A helical minibinder against a tetratricopeptide repeat protein of Orientia tsutsugamushi

The target, a tetratricopeptide repeat family protein or possibly one domain of it, had this sequence: MKNMCKKLAIILSLILLNTPAIVAEQSIQQNPIQDRAILAKEYFNIGSSFLRLKKYHEAIENFDIAIKYDPSYASAYNSKGIALADLESH

The binder, 69 residues long, started as: MSEEELEELREVFDKIRERALIQHVRQLKAYREAGASDRAIRQAMKAYRKRMKEFNEAADEILEELAAE

Computed backbone of the complex, before any changes:
């Protein structure tokens, strides 16, 4: 039983780490405005994940990218402020 | 499985998620430096989300099965 847990964890880690970096591109017509909104949210989510990990520099970097895609993204500004405050109290 | 052993396994899964996130961000940065379009970046993020969803579902099933023992 204990060996099964370690085997499964190793197998799962290989699934996540062995995926190639290049992703097949779809030929579907792009909507540039929709793409930017999606990317803003995705970078905000990445930044939030780093914030939970207490990786404040990485969090701020990704919140800045989210703001670049959507300059009115209130949640990204707020979360960047939290990360900056936590970094300064370090 | 004991509560202590379950918590140790949860920590293993968390470390795997952390490593995967760091690697993903490095790959996105490399794509952007290579001039990848916003569409290509979005597709890389979509692929990452699918892999993470599959990982999380498998991890949850493993934890549920071991907790019921």
């Amino acid at each position: 039983m204990k060996n099964m847990c370690k085997k499964l964890a190793i197998i799962l880690s290989l699934i996540l780490l062995n995926t190639p970096a290049i992703v097949a591109e779809q030929s579907i017509q792009q909507n540039p405005i929709q793409d930017r909104a999606i990317l803003a949210k995705e970078y905000f989510n990445i930044g939030s994940s780093f914030l939970r990990l207490k990786k404040y520099h990485e969090a701020i970097e990704n919140f800045d990218i989210a703001i670049k895609y959507d300059p009115s993204y209130a949640s990204a500004y707020n979360s960047k402020g939290i990360a900056l405050a936590d970094l300064e109290s370090h | 499985m004991s509560e202590e052993e379950l918590e140790e396994l949860r920590e293993v899964f968390d470390k795997i998620r952390e490593r995967a996130l760091i690697q993903h961000v490095r790959q996105l940065k490399a794509y952007r430096e290579a001039g990848a379009s916003d569409r290509a970046i979005r597709q890389a993020m979509k692929a990452y989300r699918k892999r993470m969803k599959e990982f999380n579902e498998a991890a949850d099933e493993i934890l549920e099965e071991l907790a019921a023992e």

The site combined a greasy stretch near the target's N terminus with a helical surface presenting L39, Y43 and F50, bordered by the charged D35, R36, E42 and K55. The binder lay against it with two helices. Every structure and every verdict on binding here came from prediction, not measurement. Each mutant was compared with the parent sequence, meaning the best design up to that point.

The first mutation was L to V at position 28, in the binder's first helix, where leucine rested against target Y43. Computed binding stayed about the same, and the leucine was kept. The shorter valine hardly reached Y43, but new contacts with target L14 appeared elsewhere and may have offset the loss.

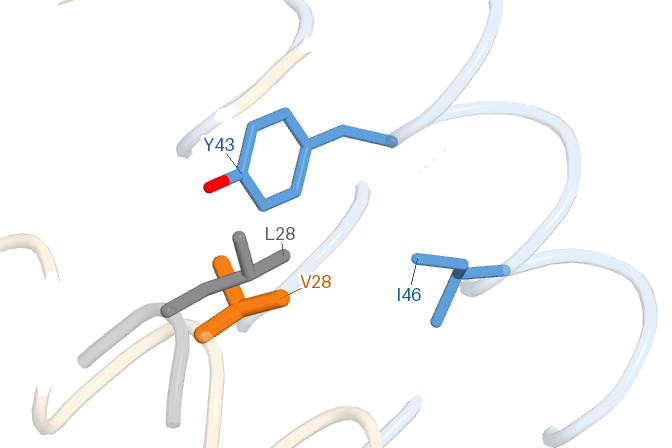
L to V at position 28 beside target Y43 and I46, with the old side chain gray, the new one orange and target residues blue. Each close-up shows one of several predicted models, with close polar atoms joined by dashes; the discussion ignores those that don't recur across predictions.

Next came E to M at position 18 and E to H at position 69. Binder E18 touched target L53 and formed a salt bridge with K55, while E69, at the binder's tail, had no lasting partner. The mutant was predicted to bind far more weakly and could not be placed reliably on the target. Loss of the salt bridge seemed the likelier cause, though neither mutation was tested alone.

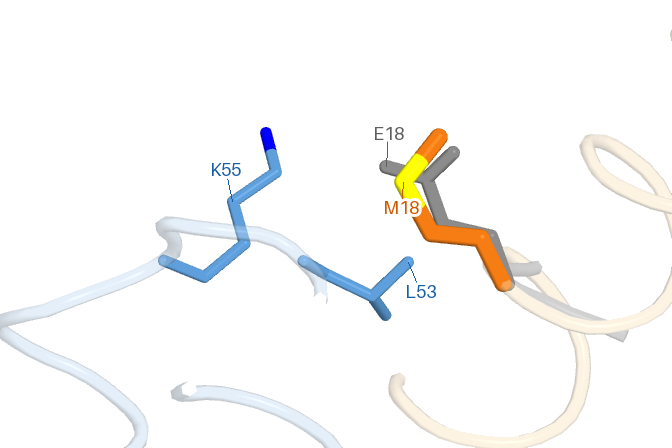
E to M at position 18, with target L53 and K55.

Q to M at position 27 replaced a first-helix glutamine that grazed target T19 and A21. Expected affinity was essentially unchanged, so the mutation was not carried forward. Methionine made fuller contact with T19, but binder Y31 lost its hold on target A21, suggesting an even trade.

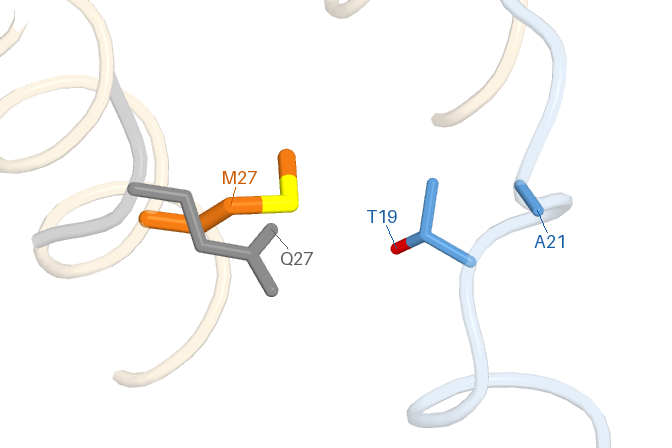
Q to M at position 27, near target T19 and A21.

Y to W at position 31 altered that tyrosine itself, which lay against target A21 and hydrogen-bonded to the backbone of A21 and I22. Computed binding went down. Tryptophan settled against target T19 and P20 instead, and the salt bridge between binder D38 and target R36 disappeared. The larger ring, lacking a hydroxyl, probably could not reproduce the geometry of the backbone bonds.

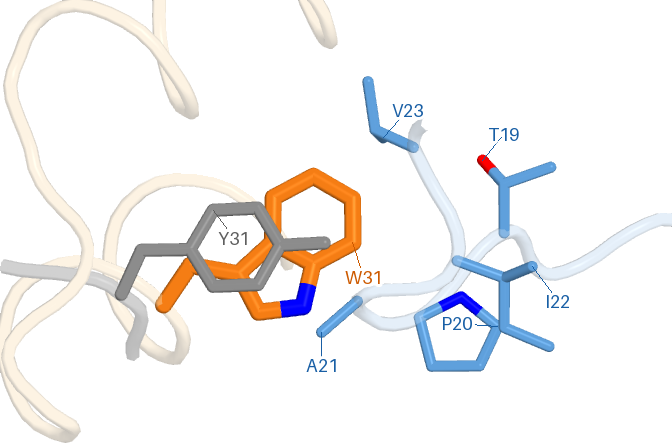
Y to W at position 31, alongside target T19 through V23.

Another mutant paired I to L at position 22 with M to K at position 52. Binder I22 met target F50, and M52, in the binder's second helix, only brushed target L16. Predicted binding held level, and the parent sequence stood. Leucine still met F50, while lysine found no regular partner. Apparently a similar hydrocarbon sufficed at position 22, and the methionine had contributed little.

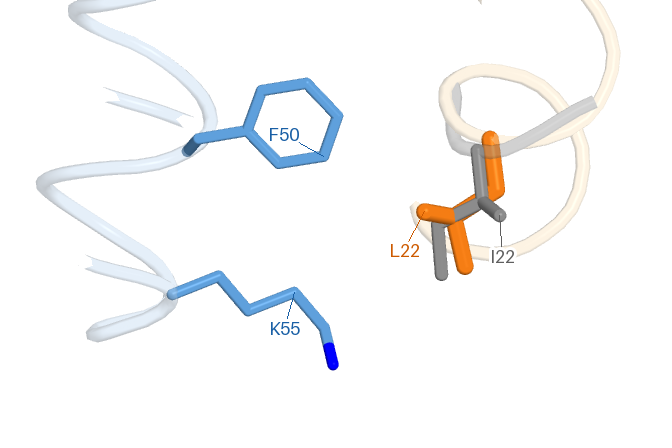
I to L at position 22, with target F50 and K55.

Early in the second helix, D to N at position 38 was combined with I to H at position 41. The aspartate formed a salt bridge with target R36, touched L39 and hydrogen-bonded to Y69; the isoleucine skimmed target L39 and Y43. These mutations were expected to reduce affinity greatly, and no dependable bound structure emerged. Removing the charge opposite R36, placing a polar ring beside a hydrophobic patch, or both could have been responsible.

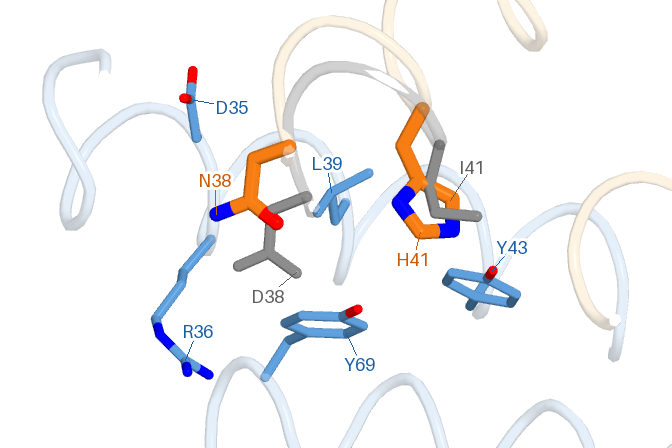
D to N at position 38 and I to H at position 41, among target R36, L39, Y43 and Y69.

Q to M at position 27, near target T19 and A21, then returned with R to G at position 49, whose arginine formed a salt bridge with target E42. Computed binding went down steeply, leaving the binder's placement uncertain. Since the methionine alone had been neutral, the glycine was the probable cause. It removed a charge pair and may also have loosened the second helix, as glycine tends to do.

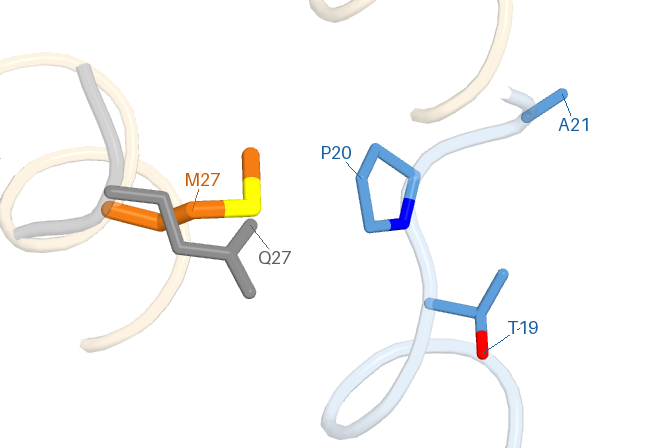
Q to M at position 27, with target T19, P20 and A21.

R to F at position 32 removed a positive charge, late in the first helix, that sat close to the likewise positive target K68. The mutant was predicted to bind much more weakly, and the model gave no trustworthy arrangement. The starting contacts did not explain this, since relieving a repulsion should have helped. The position may have needed a flexible, polar side chain.

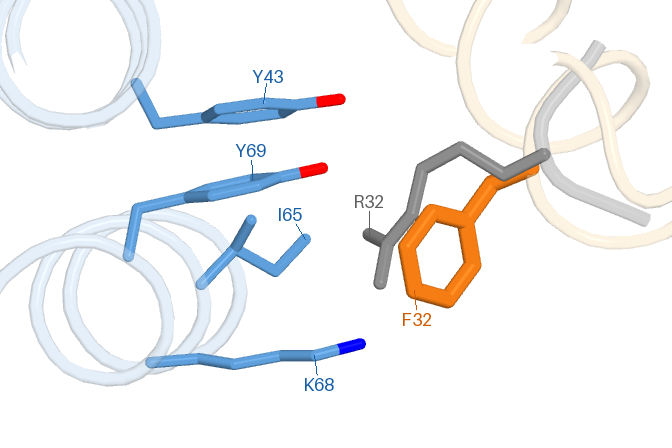
R to F at position 32, near target Y43, I65, K68 and Y69.

Two second-helix arginines changed together, R to Y at position 42 and R to S at position 51. The former had paired with target D35 and leaned on I38, and the latter had touched target T19. Expected affinity fell sharply, with no well-defined complex. Tyrosine could not replace the charge facing D35, nor serine the reach of arginine, and either loss might have mattered.

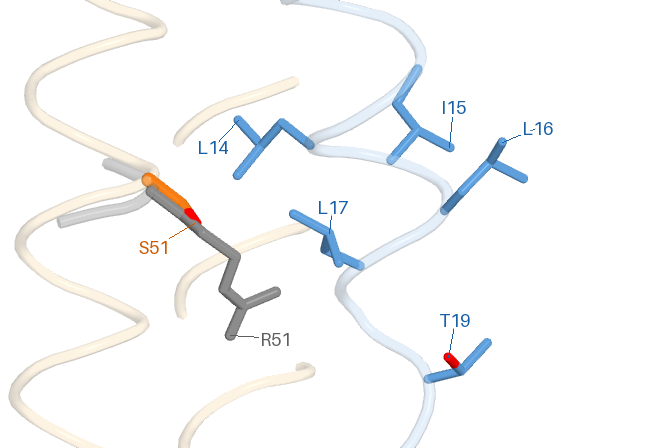
R to S at position 51, beside target L16, L17 and T19.

R to H at position 19 came with M to F at position 45. The arginine had contacted target L17, while the methionine, in the second helix, sat among target L39, E42 and Y43. Computed binding went up, and this mutant became the parent sequence. Phenylalanine kept the methionine's partners and also reached target I46, whereas histidine only grazed target I15. Better filling of the hydrophobic patch was a plausible reason, although the two mutations were not separated.

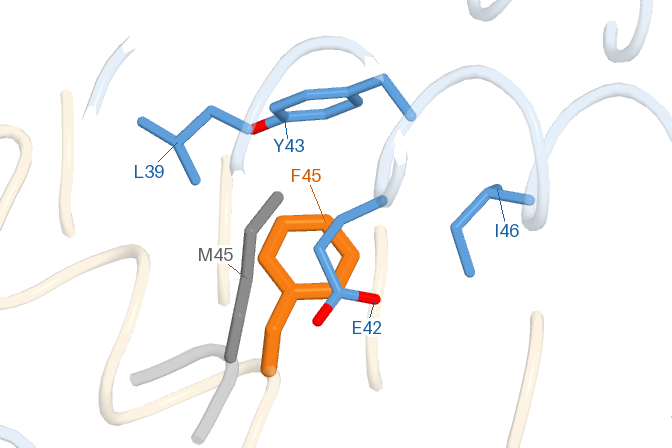
M to F at position 45, among target L39, E42, Y43 and I46.

The following mutant carried R to K at position 39 and R to I at position 42. In the new parent sequence both arginines formed salt bridges with target D35, and binder R42 also touched target I38. It was predicted to bind far more weakly. The binder adopted a different orientation, with the isoleucine against target S49 and F50 and the lysine just reaching target L53. This suggested that the charge pairs at D35 had helped hold it in register.

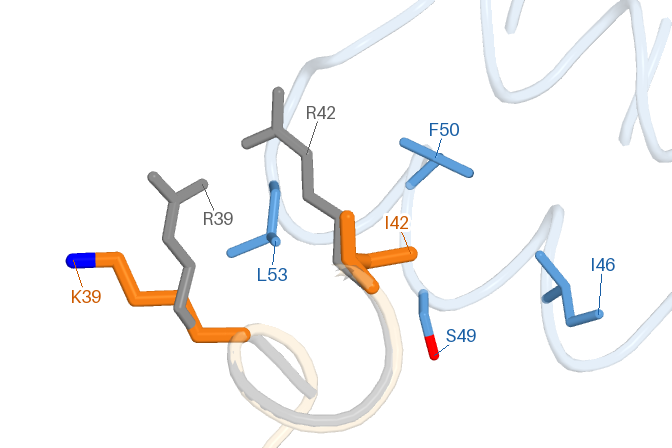
R to I at position 42 and R to K at position 39, with the binders superposed near target I46, S49, F50 and L53.

E to Y at position 18 and F to W at position 55 added bulk to both helices. The glutamate still paired with target K55, and the phenylalanine now lay against target I11 and L14. A large drop in computed binding followed, and the binding mode was unresolved. As with methionine at position 18, the negative charge was gone, but tryptophan might also have crowded its neighbours.

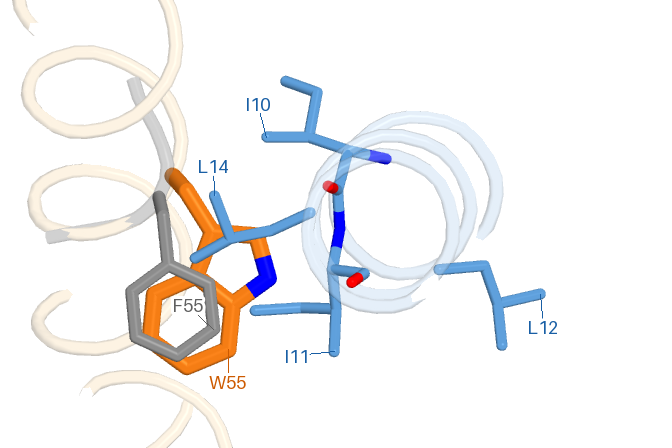
F to W at position 55, overlaid on the parent complex near target I10, I11, L12 and L14.

I to V at position 22 and R to A at position 42 shortened two side chains. The isoleucine by now made only glancing contact with target F50, while the arginine engaged target D35 and I38. The pair was expected to reduce affinity severely, and no credible complex was obtained. Every replacement of binder R42 had accompanied a large predicted loss, which pointed to its salt bridge, though a second mutation was always present.

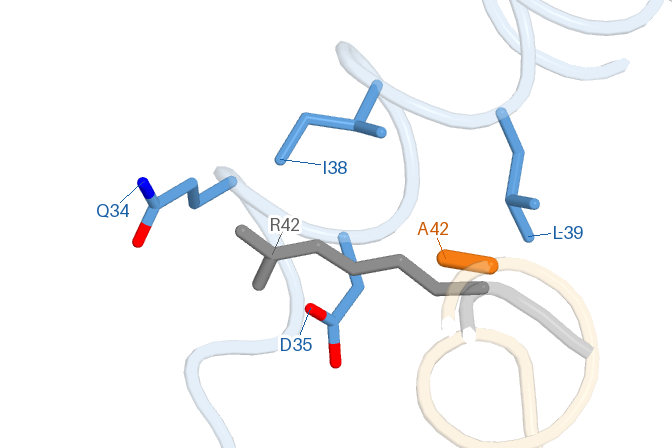
R to A at position 42, overlaid on the parent complex near target D35, I38 and L39.

In the first helix, H to N at position 24 was joined by R to P at position 32. The histidine lightly touched target I46, and the arginine, in this parent sequence, hydrogen-bonded to target Y69. Computed binding went far down, and new contacts could not be assigned. Proline could not supply that bond and probably disturbed the helix; the asparagine's share was unknown.

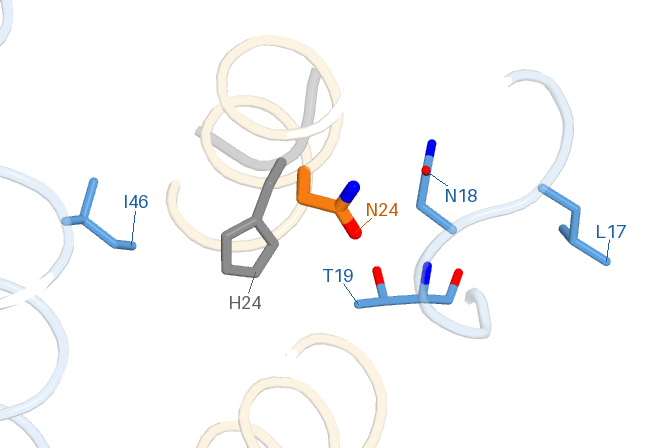
H to N at position 24, with target L17, N18, T19 and I46.

I to K at position 16 put a charge where a first-helix isoleucine had rested against target I15. The mutant was predicted to bind more tightly and became the parent sequence. Lysine itself only brushed target L16, but binder I41 gained contact with target Y43. The local contacts offered no clear explanation; giving up the isoleucine contact may have let the binder settle better elsewhere.

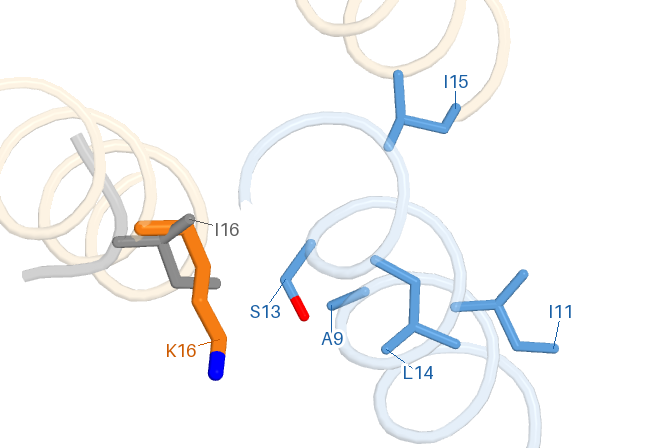
I to K at position 16, near target S13, L14 and I15.

K to M at position 16 was then tried with F to M at position 45. The lysine had been at the fringe of target L16, and the phenylalanine spanned target L39, E42, Y43 and I46. Computed binding went down, so both parent residues stayed. Binder M16 met target I11 and I15, but binder M45 and L21 no longer reached target I46, and binder I41 lost target Y43. This fitted a benefit from the ring at position 45, although removing the lysine could also have accounted for it.

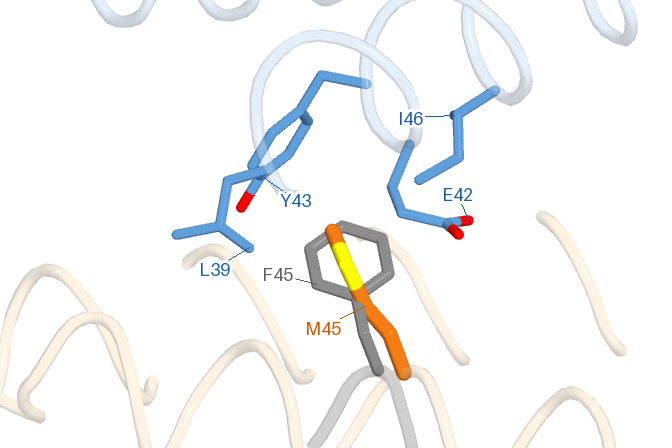
F to M at position 45, with target L39, E42, Y43 and I46.

H to F at position 24 and V to S at position 25 changed neighbours in the first helix. The histidine had scarcely reached target I46, and the valine had lain against target F50. Together the mutations were expected to enhance affinity, and both were kept. The binder shifted, with phenylalanine now firmly against I46 and serine still beside F50. A more hydrophobic ring next to a smaller side chain may have allowed a closer fit, but neither could be credited alone.

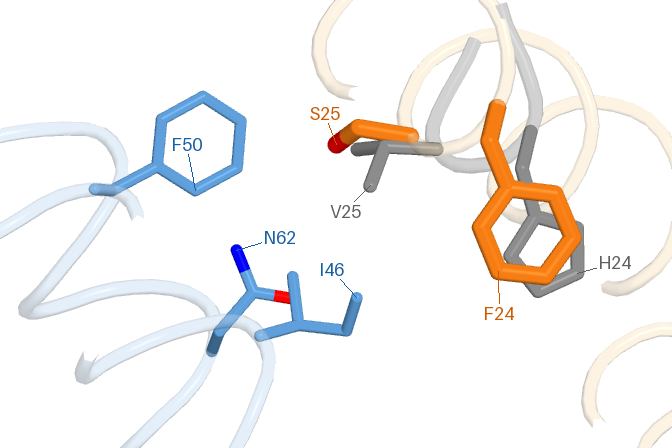
H to F at position 24 and V to S at position 25, near target I46, F50 and N62.

That mutant was the best design overall, with a confidently modelled interface and computed binding far above that of the start. It carried H19, F45, K16, F24 and S25, and its sequence was: MSEEELEELREVFDKKREHALIQFSRQLKAYREAGASDRAIRQAFKAYRKRMKEFNEAADEILEELAAE

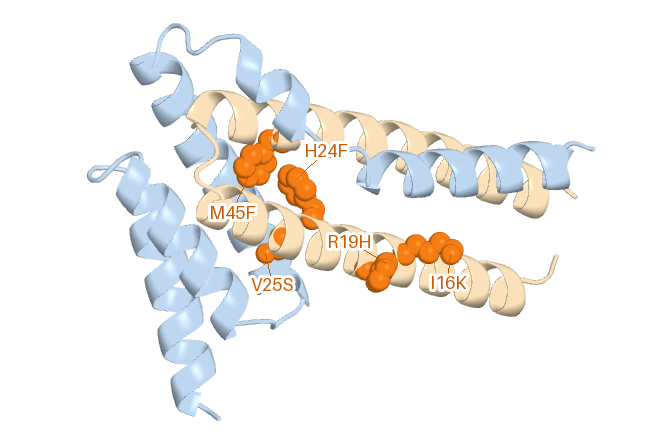
The whole final complex, with the target pale blue, the binder pale orange and side chains that differ from the start as orange spheres.

The predictions favored a binder that covered the target's L39, Y43, I46 and F50 with hydrophobic side chains. Phenylalanines at binder positions 24 and 45 both reached target I46, supported across the patch by binder L21, L28 and I41, while a small serine sufficed at position 25. Added hydrophobic contact was not rewarded everywhere: lysine was preferred to isoleucine at position 16, and methionine at position 27 brought no predicted gain.

Around that centre, the predictions favored complementary charges, with binder E18 facing target K55, binder D38 facing target R36, binder R42 facing target D35 and binder R49 facing target E42. Much of that evidence came from paired mutations. They also favored tyrosine at position 31, bonded to the target backbone, and arginine at position 32, which in the final model hydrogen-bonded to target Y43. The changes to avoid were neutralizing those salt bridges, enlarging position 31 to tryptophan, putting phenylalanine at position 32, and introducing glycine or proline at contact positions within the helices.